User: The target is an RWD domain-containing protein from Spodoptera, a genus of moths, and the binder is a nanobody.
Target sequence: METDNLTKQDEEIEALSAIYGDDWAMESDKTRSYSIKILEKEYEVVLYVTMPEDYPSQSPPSYEFSAPWMDRKDKSELHQALDEIYLENIGECVVFQWVEKIREVLQTIKPKKRREVNERTKSKSPPTVSSDTSLKCSY
Starting nanobody: QVQLVESGGGLVQPGRSLRLSCAASGYDFGSRMVAWYRQAPGKQRELVASILSKSLTYYADSVKGRFTISRDNGKNTVYLQMNSLKPEDTAVYYCNVGSSEYWGQGTQVTVSS

Computed backbone of the complex, before any changes:
């Protein structure tokens, strides 16, 4: 049967912390809430996630993202893209795939919609997750 | 303030049908995923069905072929058509939107002879 949800969450948290370093932060241990700062080119998105007890077996993480420079249409499309990733991967850990999708979007966004941000390479660590459909909660 | 209201539950005999509704106020479902969950006494909450679009849906194995999820964005409402109901479908049914903390109060479905 399914592996223990808490164990899968802890493994995902460990992997995300190792991959994203200082861009990964614990917001609350009590509520199992975390944030990931994603910077590509001059654009920044902060993804906030909260891991409920039944993640990943029965629910996704709760999430929000902060991108005040992004217009409403682009925000709506990003929400839809993240929701689609979860729907295609029910029962699997999805936070890494969400971060990588946000990174992909930021790399393709047109310059006239950009905001001034620090150009940093802090998040240049190569992703270790495969982009194919066989993704699992193991890192 | 966001409110989700589930309705359409009741007591029915095995083999019958019910249609559940989840209506939102203070929040536009828009293009966000909406899910139906159920919880029977003493059991953990179970994902039943999710919908993002007409062609992008999910069903738990236990309900495939019997339940159909649909949405009407004009009415800001999501439906769960439940056919061929069985006693094991007895539970409180909840809807949830966008992987959020927003839940309704639930609607009781009881399938008993």
């Amino acid at each position: 049967m399914e592996t223990d949800n808490l164990t899968k969450q802890d493994e995902e948290i460990e992997a995300l912390s190792a991959i994203y370093g200082d861009d990964w932060a614990m917001e609350s241990d009590k509520t199992r809430s975390y944030s990931i700062k994603i910077l590509e080119k001059e654009y920044e998105v902060v993804l906030y996630v909260t891991m409920p007890e039944d993640y990943p077996s029965q629910s996704p993480p709760s999430y929000e993202f902060s991108a005040p420079w992004m217009d409403r249409k682009d925000k709506s499309e990003l929400h839809q893209a993240l929701d689609e990733i979860y729907l295609e991967n029910i029962g699997e850990c999805v936070v890494f795939q969400w971060v990588e999708k946000i990174r992909e979007v930021l790399q393709t966004i047109k310059p006239k919609k950009r905001r001034e941000v620090n150009e940093r390479t802090k998040s240049k660590s190569p992703p270790t997750v495969s982009s194919d459909t066989s993704l699992k909660c193991s890192y | 303030q966001v409110q989700l209201v589930e309705s359409g539950g009741g007591l029915v005999q095995p083999g019958r049908s019910l249609r559940l509704s989840c209506a939102a106020s203070g929040y536009d479902f828009g293009s966000r995923m909406v899910a139906w969950y159920r919880q029977a006494p003493g059991k953990q909450r179970e994902l039943v069905a999710s919908i993002l679009s007409k062609s992008l849906t999910y069903y738990a194995d236990s309900v495939k072929g019997r339940f159909t999820i649909s949405r009407d964005n004009g009415k800001n409402t999501v439906y769960l058509q439940m056919n061929s109901l069985k006693p094991e479908d007895t539970a409180v049914y909840y809807c949830n939107v966008g992987s959020s903390e927003y839940w309704g109060q639930g609607t009781q479905v009881t399938v008993s002879s």
What is this target, and where does the nanobody sit on it?

Model: RWD domains are small folds of helices packed against a sheet, and this sequence may be one domain of a longer protein. The site combines a helix carrying Ser76, His79, Gln80, Asp83, Glu84, Tyr86 and Leu87 with a proline-rich loop (Gln58 to Pro61), the strand residues Ser62 and Tyr63, and the nearby Ile90 and Trp98. It therefore offers acidic, aromatic and greasy patches close together.

In the starting nanobody, Arg32 in the first binding loop (CDR1) forms a salt bridge with target Asp83. CDR2 covers the helix around Glu84 and Leu87, CDR3 meets Pro60 and Tyr63, and framework Tyr37 and Leu47 hydrogen-bond to Gln58. Residues are counted straight along each chain. All structures and outcomes here are computed, and no experiment has confirmed them.

User: The starting design is the parent, then. What does Leu56 to Met do, in CDR2?

Model: This round leaves the modelled interaction about where it was, so the parent stays. Leu56 lies against target Glu84 and Leu87; Met56 keeps both and also reaches Glu88. The likely reason for so little change is that both side chains are nonpolar and similar in size.

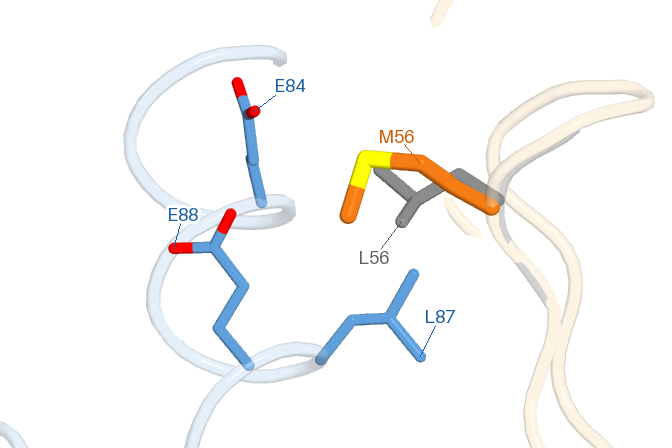
Leu56 to Met beside target Glu84, Leu87 and Glu88, with the old side chain in gray, the new one in orange and the target in blue. In every panel, a dashed line is a polar contact in that particular model; some don't hold up in repeat predictions, and the text doesn't count them.

User: And Met33 to Val, in CDR1?

Model: Predicted affinity is lower, and the parent is unchanged. Met33 makes a backbone hydrogen bond to target Asp83, while its side chain rests against Asp83, Tyr86 and Leu87. With Val33 the model settles on no reliable placement, so there are no new contacts to compare. Val is smaller but also nonpolar, and the contacts alone don't explain the drop.

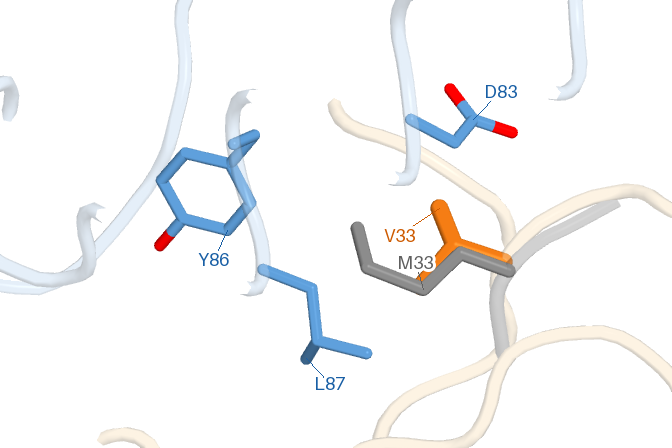
Met33 to Val laid onto the earlier design's pose, with target Asp83, Tyr86 and Leu87.

User: Next, two substitutions at once: Tyr58 to Leu in CDR2 and Ser99 to Leu in CDR3.

Model: Together they are predicted to diminish binding, so neither is carried forward. In the parent, Tyr58 covers target Ile90, and Ser99 sits against Pro60 and Tyr63. The double variant has no trustworthy pose. Leu at 58 gives up an aromatic ring and Leu at 99 replaces a small polar residue, but this round can't say which change does the harm.

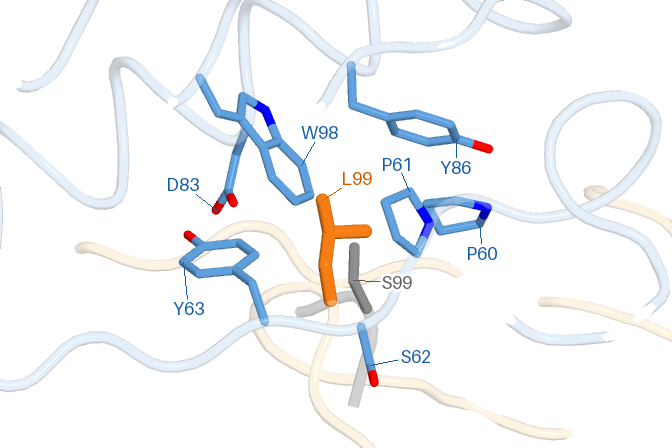
Ser99 to Leu, with target Pro60, Pro61, Ser62, Tyr63, Asp83, Tyr86 and Trp98.

User: What about Arg32 to His, in CDR1?

Model: The modelled interaction gets much weaker, and the parent holds. Arg32 lies along target His79 and forms the salt bridge with Asp83. The model can't place the His32 variant with confidence. A probable reason is charge: His is shorter than Arg and mostly neutral at physiological pH, so it is a poorer partner for an acid.

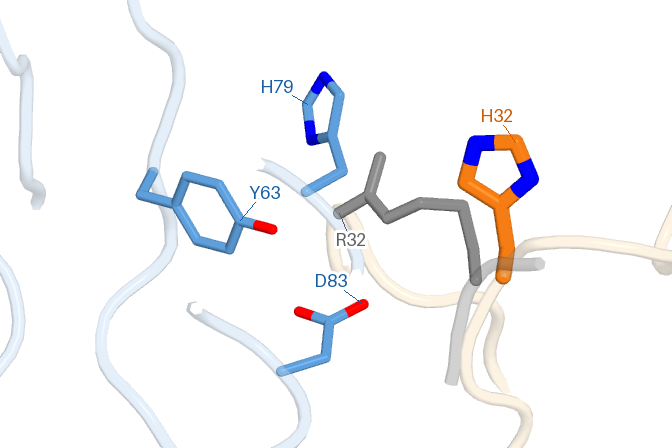
Arg32 to His, with target Tyr63, His79 and Asp83.

User: Now a pair of CDR3 neighbors, Ser99 to Thr with Ser100 to Ala.

Model: This pair is predicted to boost binding, and the design carrying both becomes the parent. Thr99 keeps Ser99's contacts with target Pro60 and Tyr63 and adds a backbone-to-backbone hydrogen bond with Tyr63. Ser100 only grazed Ser62, and Ala100 has no steady contact. Thr's extra methyl group may suit the Pro60 and Tyr63 surface, but the two changes arrive together, so the credit can't be divided.

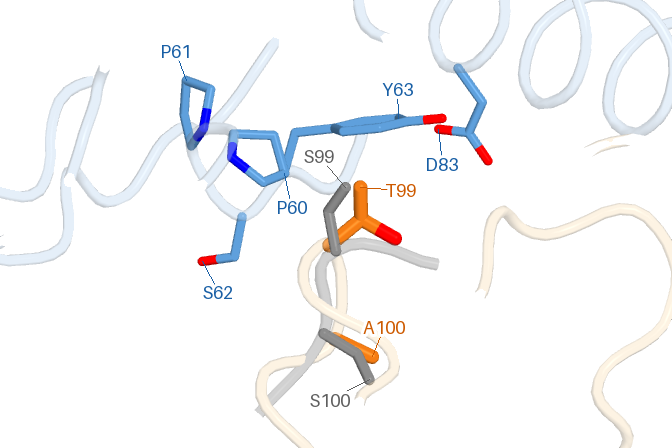
Ser99 to Thr and Ser100 to Ala, with target Pro60, Pro61, Ser62, Tyr63 and Asp83.

User: On that new parent, how does Ile51 to Arg fare, in CDR2?

Model: Predicted affinity is much lower, so Ile51 stays. It has only a light contact with target Leu87, and the Arg51 variant yields no dependable pose. The likely problem is a long, charged side chain placed where a nonpolar one faces a nonpolar neighbor.

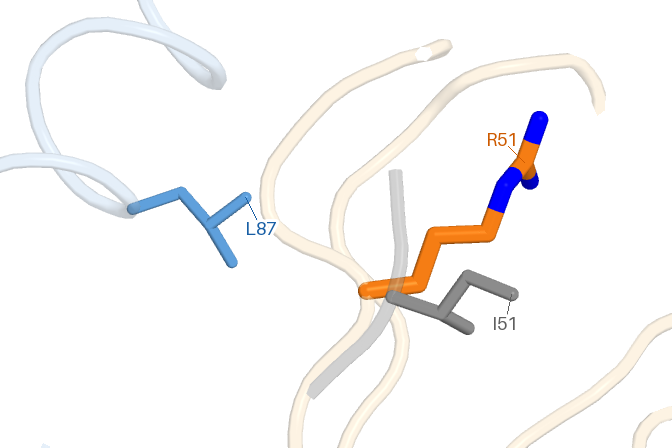
Ile51 to Arg laid onto the earlier design's pose, with target Leu87.

User: Does Met33 to Val behave any differently on this parent?

Model: It is again predicted to diminish binding, this time by a large margin, and the parent keeps Met33. The nanobody also settles in a different pose. Met33 had its backbone hydrogen bond to target Asp83 and lay against Asp83, Tyr86 and Leu87. Val33 instead bonds backbone to backbone with Gln58 and touches Tyr86, Leu87 and Ile90. Contact with Asp83 is gone, but because the whole pose moves, the loss can't be pinned on the side chain alone.

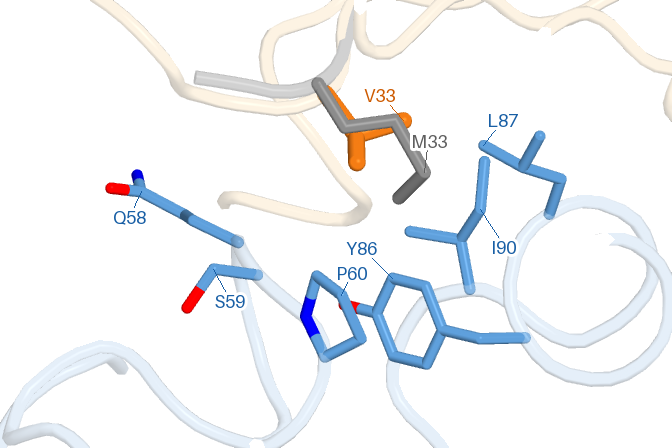
Met33 to Val in its new pose, with the old binder laid onto it and target Gln58, Ser59, Pro60, Tyr86, Leu87 and Ile90.

User: Then Glu101 to Asn, in CDR3?

Model: The modelled interaction gets much stronger, and this design is the new parent. Oddly, the residue itself loses contact: Glu101 hydrogen-bonds to target Ser62 and lies against it, whereas Asn101 merely brushes it. The gains appear elsewhere, as Ser31 now rests on Gln80 and Thr99 on Asp83. One possible reason is that Asn stays polar but removes a negative charge from a loop facing a site that contains acids.

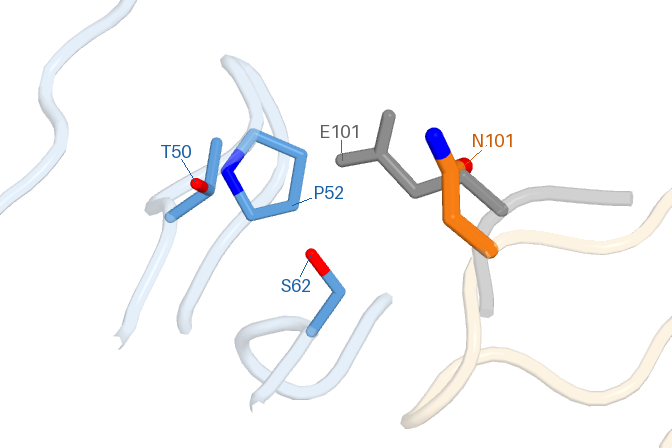
Glu101 to Asn, with target Thr50, Pro52 and Ser62.

User: With Asn101 in the parent, what does Arg32 to Thr do?

Model: Predicted affinity falls sharply, and Arg32 remains. The parent's Arg32 has its salt bridge with target Asp83 and its contact with His79; Thr32 has only a faint touch on Asp83. Other contacts go too: Ser31 with Gln80, the Tyr37 hydrogen bond to Ser59 and the Thr99 hydrogen bond to Asp83. Thr is short and uncharged, so it can't replace the salt bridge, which probably accounts for much of the loss.

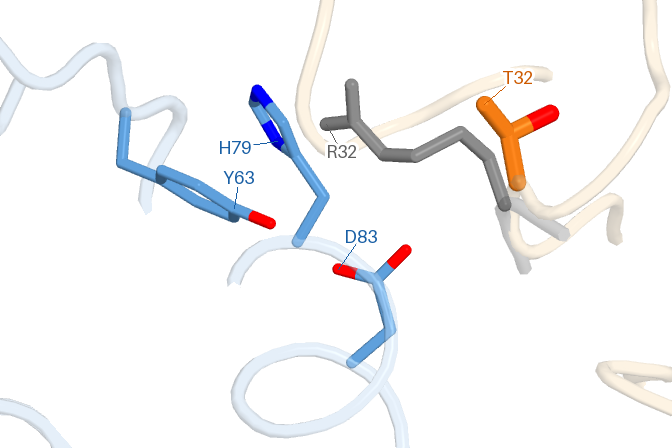
Arg32 to Thr, with target Tyr63, His79 and Asp83.

User: Another pair: Leu52 to Phe in CDR2 and Thr99 to Ser in CDR3.

Model: The pair is predicted to diminish binding strongly, so the parent stands. Leu52 lies against target Asp83 and Glu84. Thr99 does more: it touches Pro60, Tyr63, Asp83 and Trp98, bonds backbone to backbone with Tyr63, and hydrogen-bonds to Asp83. The variant has no pose worth reading. Phe is bulkier than Leu, and Ser lacks Thr's methyl group; either could hurt, and this round doesn't separate them.

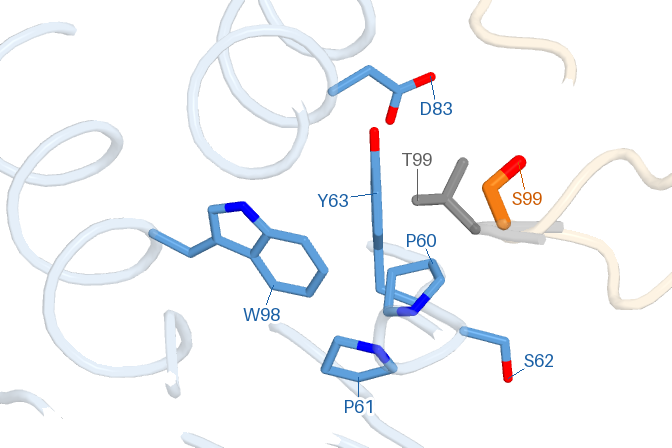
Thr99 to Ser laid onto the earlier design's pose, with target Pro60, Pro61, Ser62, Tyr63, Asp83 and Trp98.

User: What if Thr99 to Ser comes with Asn101 to Leu instead?

Model: Here too the modelled interaction gets much weaker, and the parent is kept. This time the contacts can be read. Ser99 still touches target Tyr63 and makes a backbone hydrogen bond to Ser62, but it loses Pro60, Asp83 and Trp98, along with the bonds to Tyr63 and Asp83. Leu101 has no steady contact where Asn101 brushed Ser62, and Tyr37 loses its hydrogen bond to Ser59. The missing methyl group may loosen position 99, though Leu101 could share the blame.

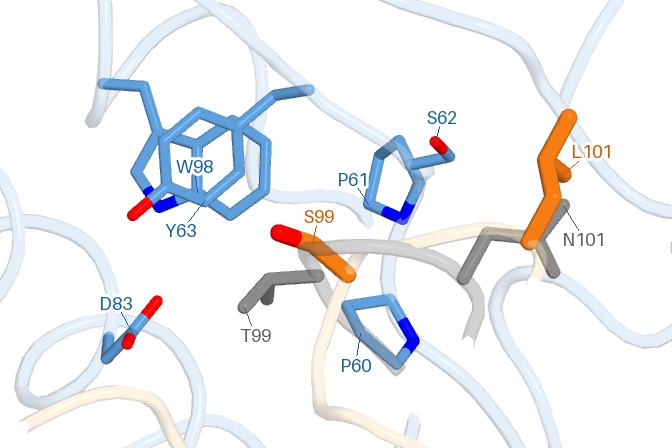
Thr99 to Ser and Asn101 to Leu, with target Pro60, Pro61, Ser62, Tyr63, Asp83 and Trp98.

User: Gly98 to Lys, just before Thr99 in CDR3?

Model: Predicted affinity is much lower, and Gly98 stays in the parent. Gly98 passes close to target Pro60, Pro61 and Ser62 with only slight contact. No reliable placement emerges for Lys98. Gly has no side chain, so a long one here probably crowds a tight spot.

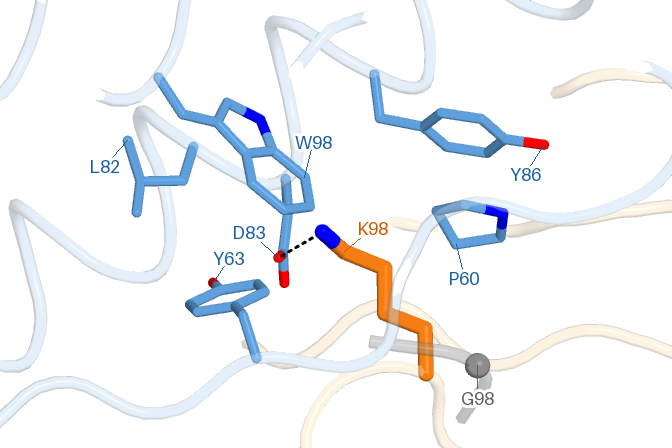
Gly98 to Lys, with target Pro60, Tyr63, Leu82, Asp83, Tyr86 and Trp98.

User: And Thr99 to Tyr together with Ala100 to Ser?

Model: Binding is predicted to suffer badly, so the parent is unchanged. Thr99 is the residue with the broad set of contacts to target Pro60, Tyr63, Asp83 and Trp98, while Ala100 only skims Ser62. The model finds no convincing pose for the double variant. Tyr's large ring may not fit where compact Thr does, but the change at 100 came with it.

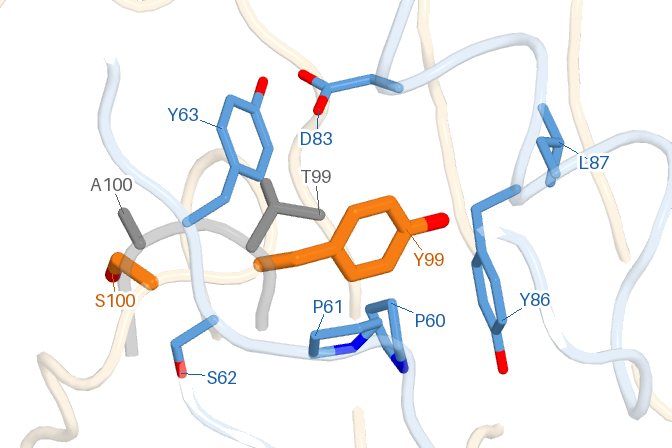
Thr99 to Tyr and Ala100 to Ser, with target Pro60, Pro61, Ser62, Tyr63, Asp83, Tyr86 and Leu87.

User: Ser50 to Leu, in CDR2?

Model: The modelled interaction gets much weaker, and Ser50 is retained. Ser50 lightly touches target Leu87. Leu50 turns up in a different pose, lying against Ala15 and Ile19. Its larger, greasy side chain may favor that nonpolar patch over the original site.

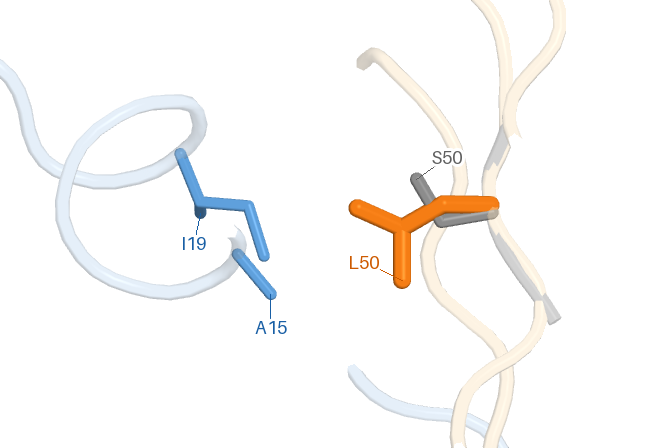
Ser50 to Leu in its new pose, with the old binder laid onto it and target Ala15 and Ile19.

User: Back to position 56, now with Leu56 to Tyr.

Model: Predicted affinity is lower, though not drastically, and the parent keeps Leu56. In this parent Leu56 rests on target Glu84. Tyr56 touches Glu84 and Leu87 and even hydrogen-bonds to Glu84, so it looks better on paper. The contacts don't explain the decline.

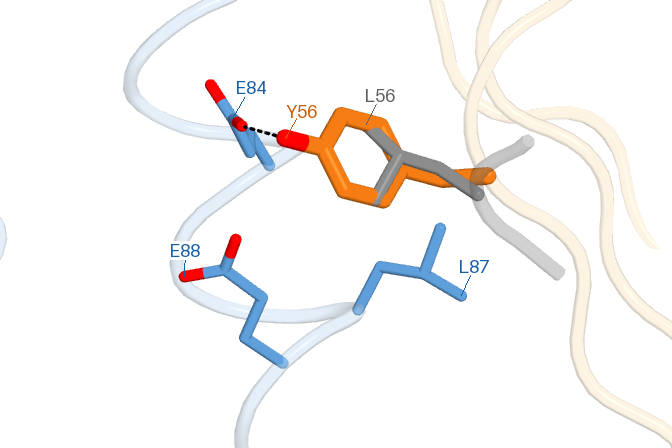
Leu56 to Tyr, with target Glu84, Leu87 and Glu88.

User: Tyr58 to Gly, also in CDR2?

Model: This substitution is predicted to diminish binding strongly, so Tyr58 remains. Tyr58 covers target Ile90; Gly58 has no steady contact, and the Tyr37 hydrogen bond to Ser59 disappears as well. The simplest reading is that Gly has no side chain to cover Ile90.

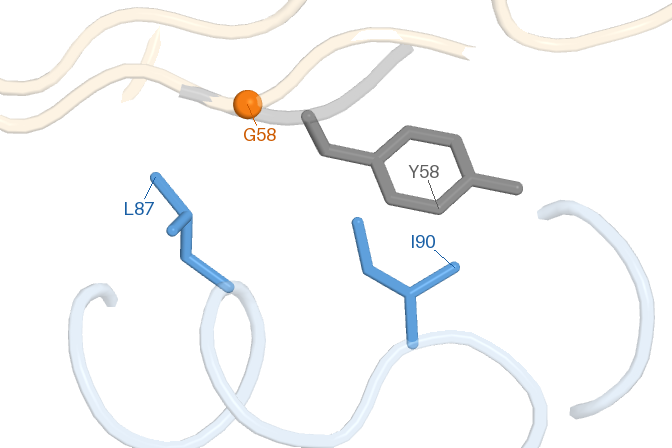
Tyr58 to Gly, with target Leu87 and Ile90.

User: How about Met33 to Val on the parent that has Asn101?

Model: Now it is predicted to boost binding, and the Val33 design becomes the parent. Val33 keeps everything Met33 had: the backbone hydrogen bond to target Asp83 and contact with Asp83, Tyr86 and Leu87. Matching contacts can't account for the gain. The original pose is preserved here, unlike in the previous attempt, so the effect may depend on the rest of the sequence.

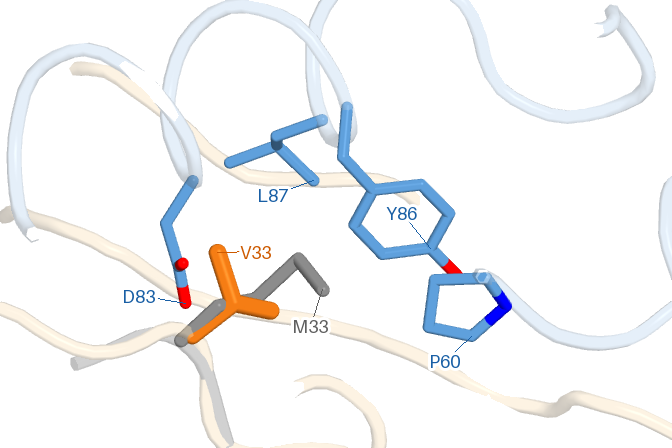
Met33 to Val, with target Pro60, Asp83, Tyr86 and Leu87.

User: And Gly98 to Asp on this parent?

Model: Predicted affinity drops a great deal, and the parent stays as it is. Gly98 again only skims target Pro60, Pro61 and Ser62, and Asp98 gives no dependable pose. Lys and Asp carry opposite charges yet both fail in the predictions, which points to the added side chain itself as the likelier problem.

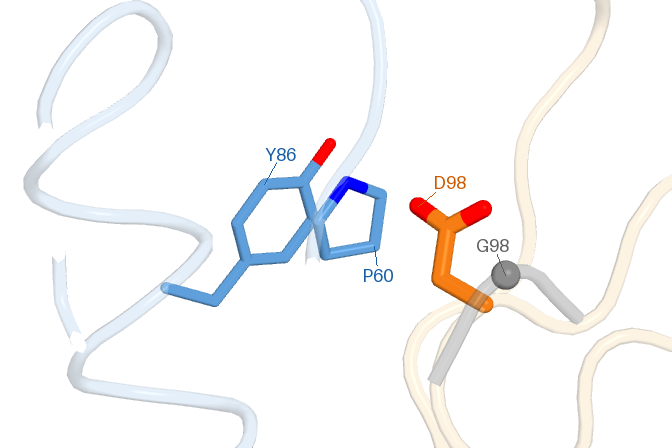
Gly98 to Asp laid onto the earlier design's pose, with target Pro60 and Tyr86.

User: Which design comes out best overall?

Model: It is the parent with Val33, Thr99, Ala100 and Asn101, whose modelled interaction is much stronger than the starting design's.
Final nanobody: QVQLVESGGGLVQPGRSLRLSCAASGYDFGSRVVAWYRQAPGKQRELVASILSKSLTYYADSVKGRFTISRDNGKNTVYLQMNSLKPEDTAVYYCNVGTANYWGQGTQVTVSS

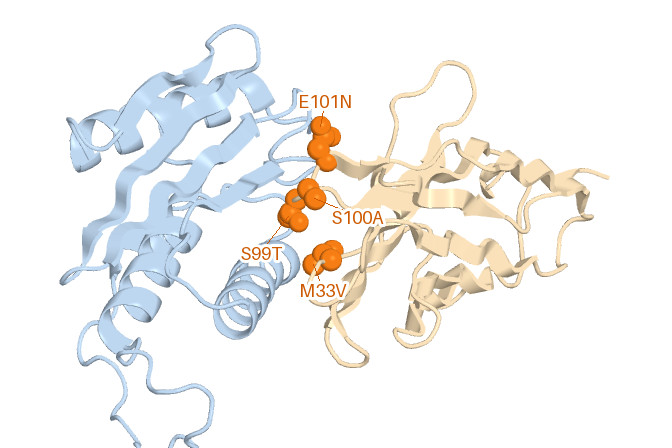
The whole final complex, target in pale blue and binder in pale orange, with the side chains that differ from the start as orange spheres.

User: So what does this target want from a binder?

Model: The predictions favor a positive charge at position 32, where Arg pairs with target Asp83; neutral Thr and mostly neutral His both do much worse. At 99 they favor compact Thr, which reaches Pro60, Tyr63, Asp83 and Trp98. Ser and Tyr look poorer there, though both were tried only alongside other changes. Ala100 arrived with Thr99, so its own value is unknown.

Position 98 is best left as Gly, since both side chains tried there are costly. At 101, Asn is favored over Glu, while Leu was tested only in company. Position 58 calls for Tyr over Ile90: Gly is much worse, and Leu did poorly as part of a pair.

Along the helix, position 56 accepts Leu or Met but not Tyr. Ile51 is preferred to a charged Arg, and small Ser50 to a greasy Leu that shifts the pose. Leu52 is worth keeping, although Phe was never tried alone. Val33 helps only in the later parent, having hurt in two earlier ones, so a substitution that fails once may merit another look after the surroundings change.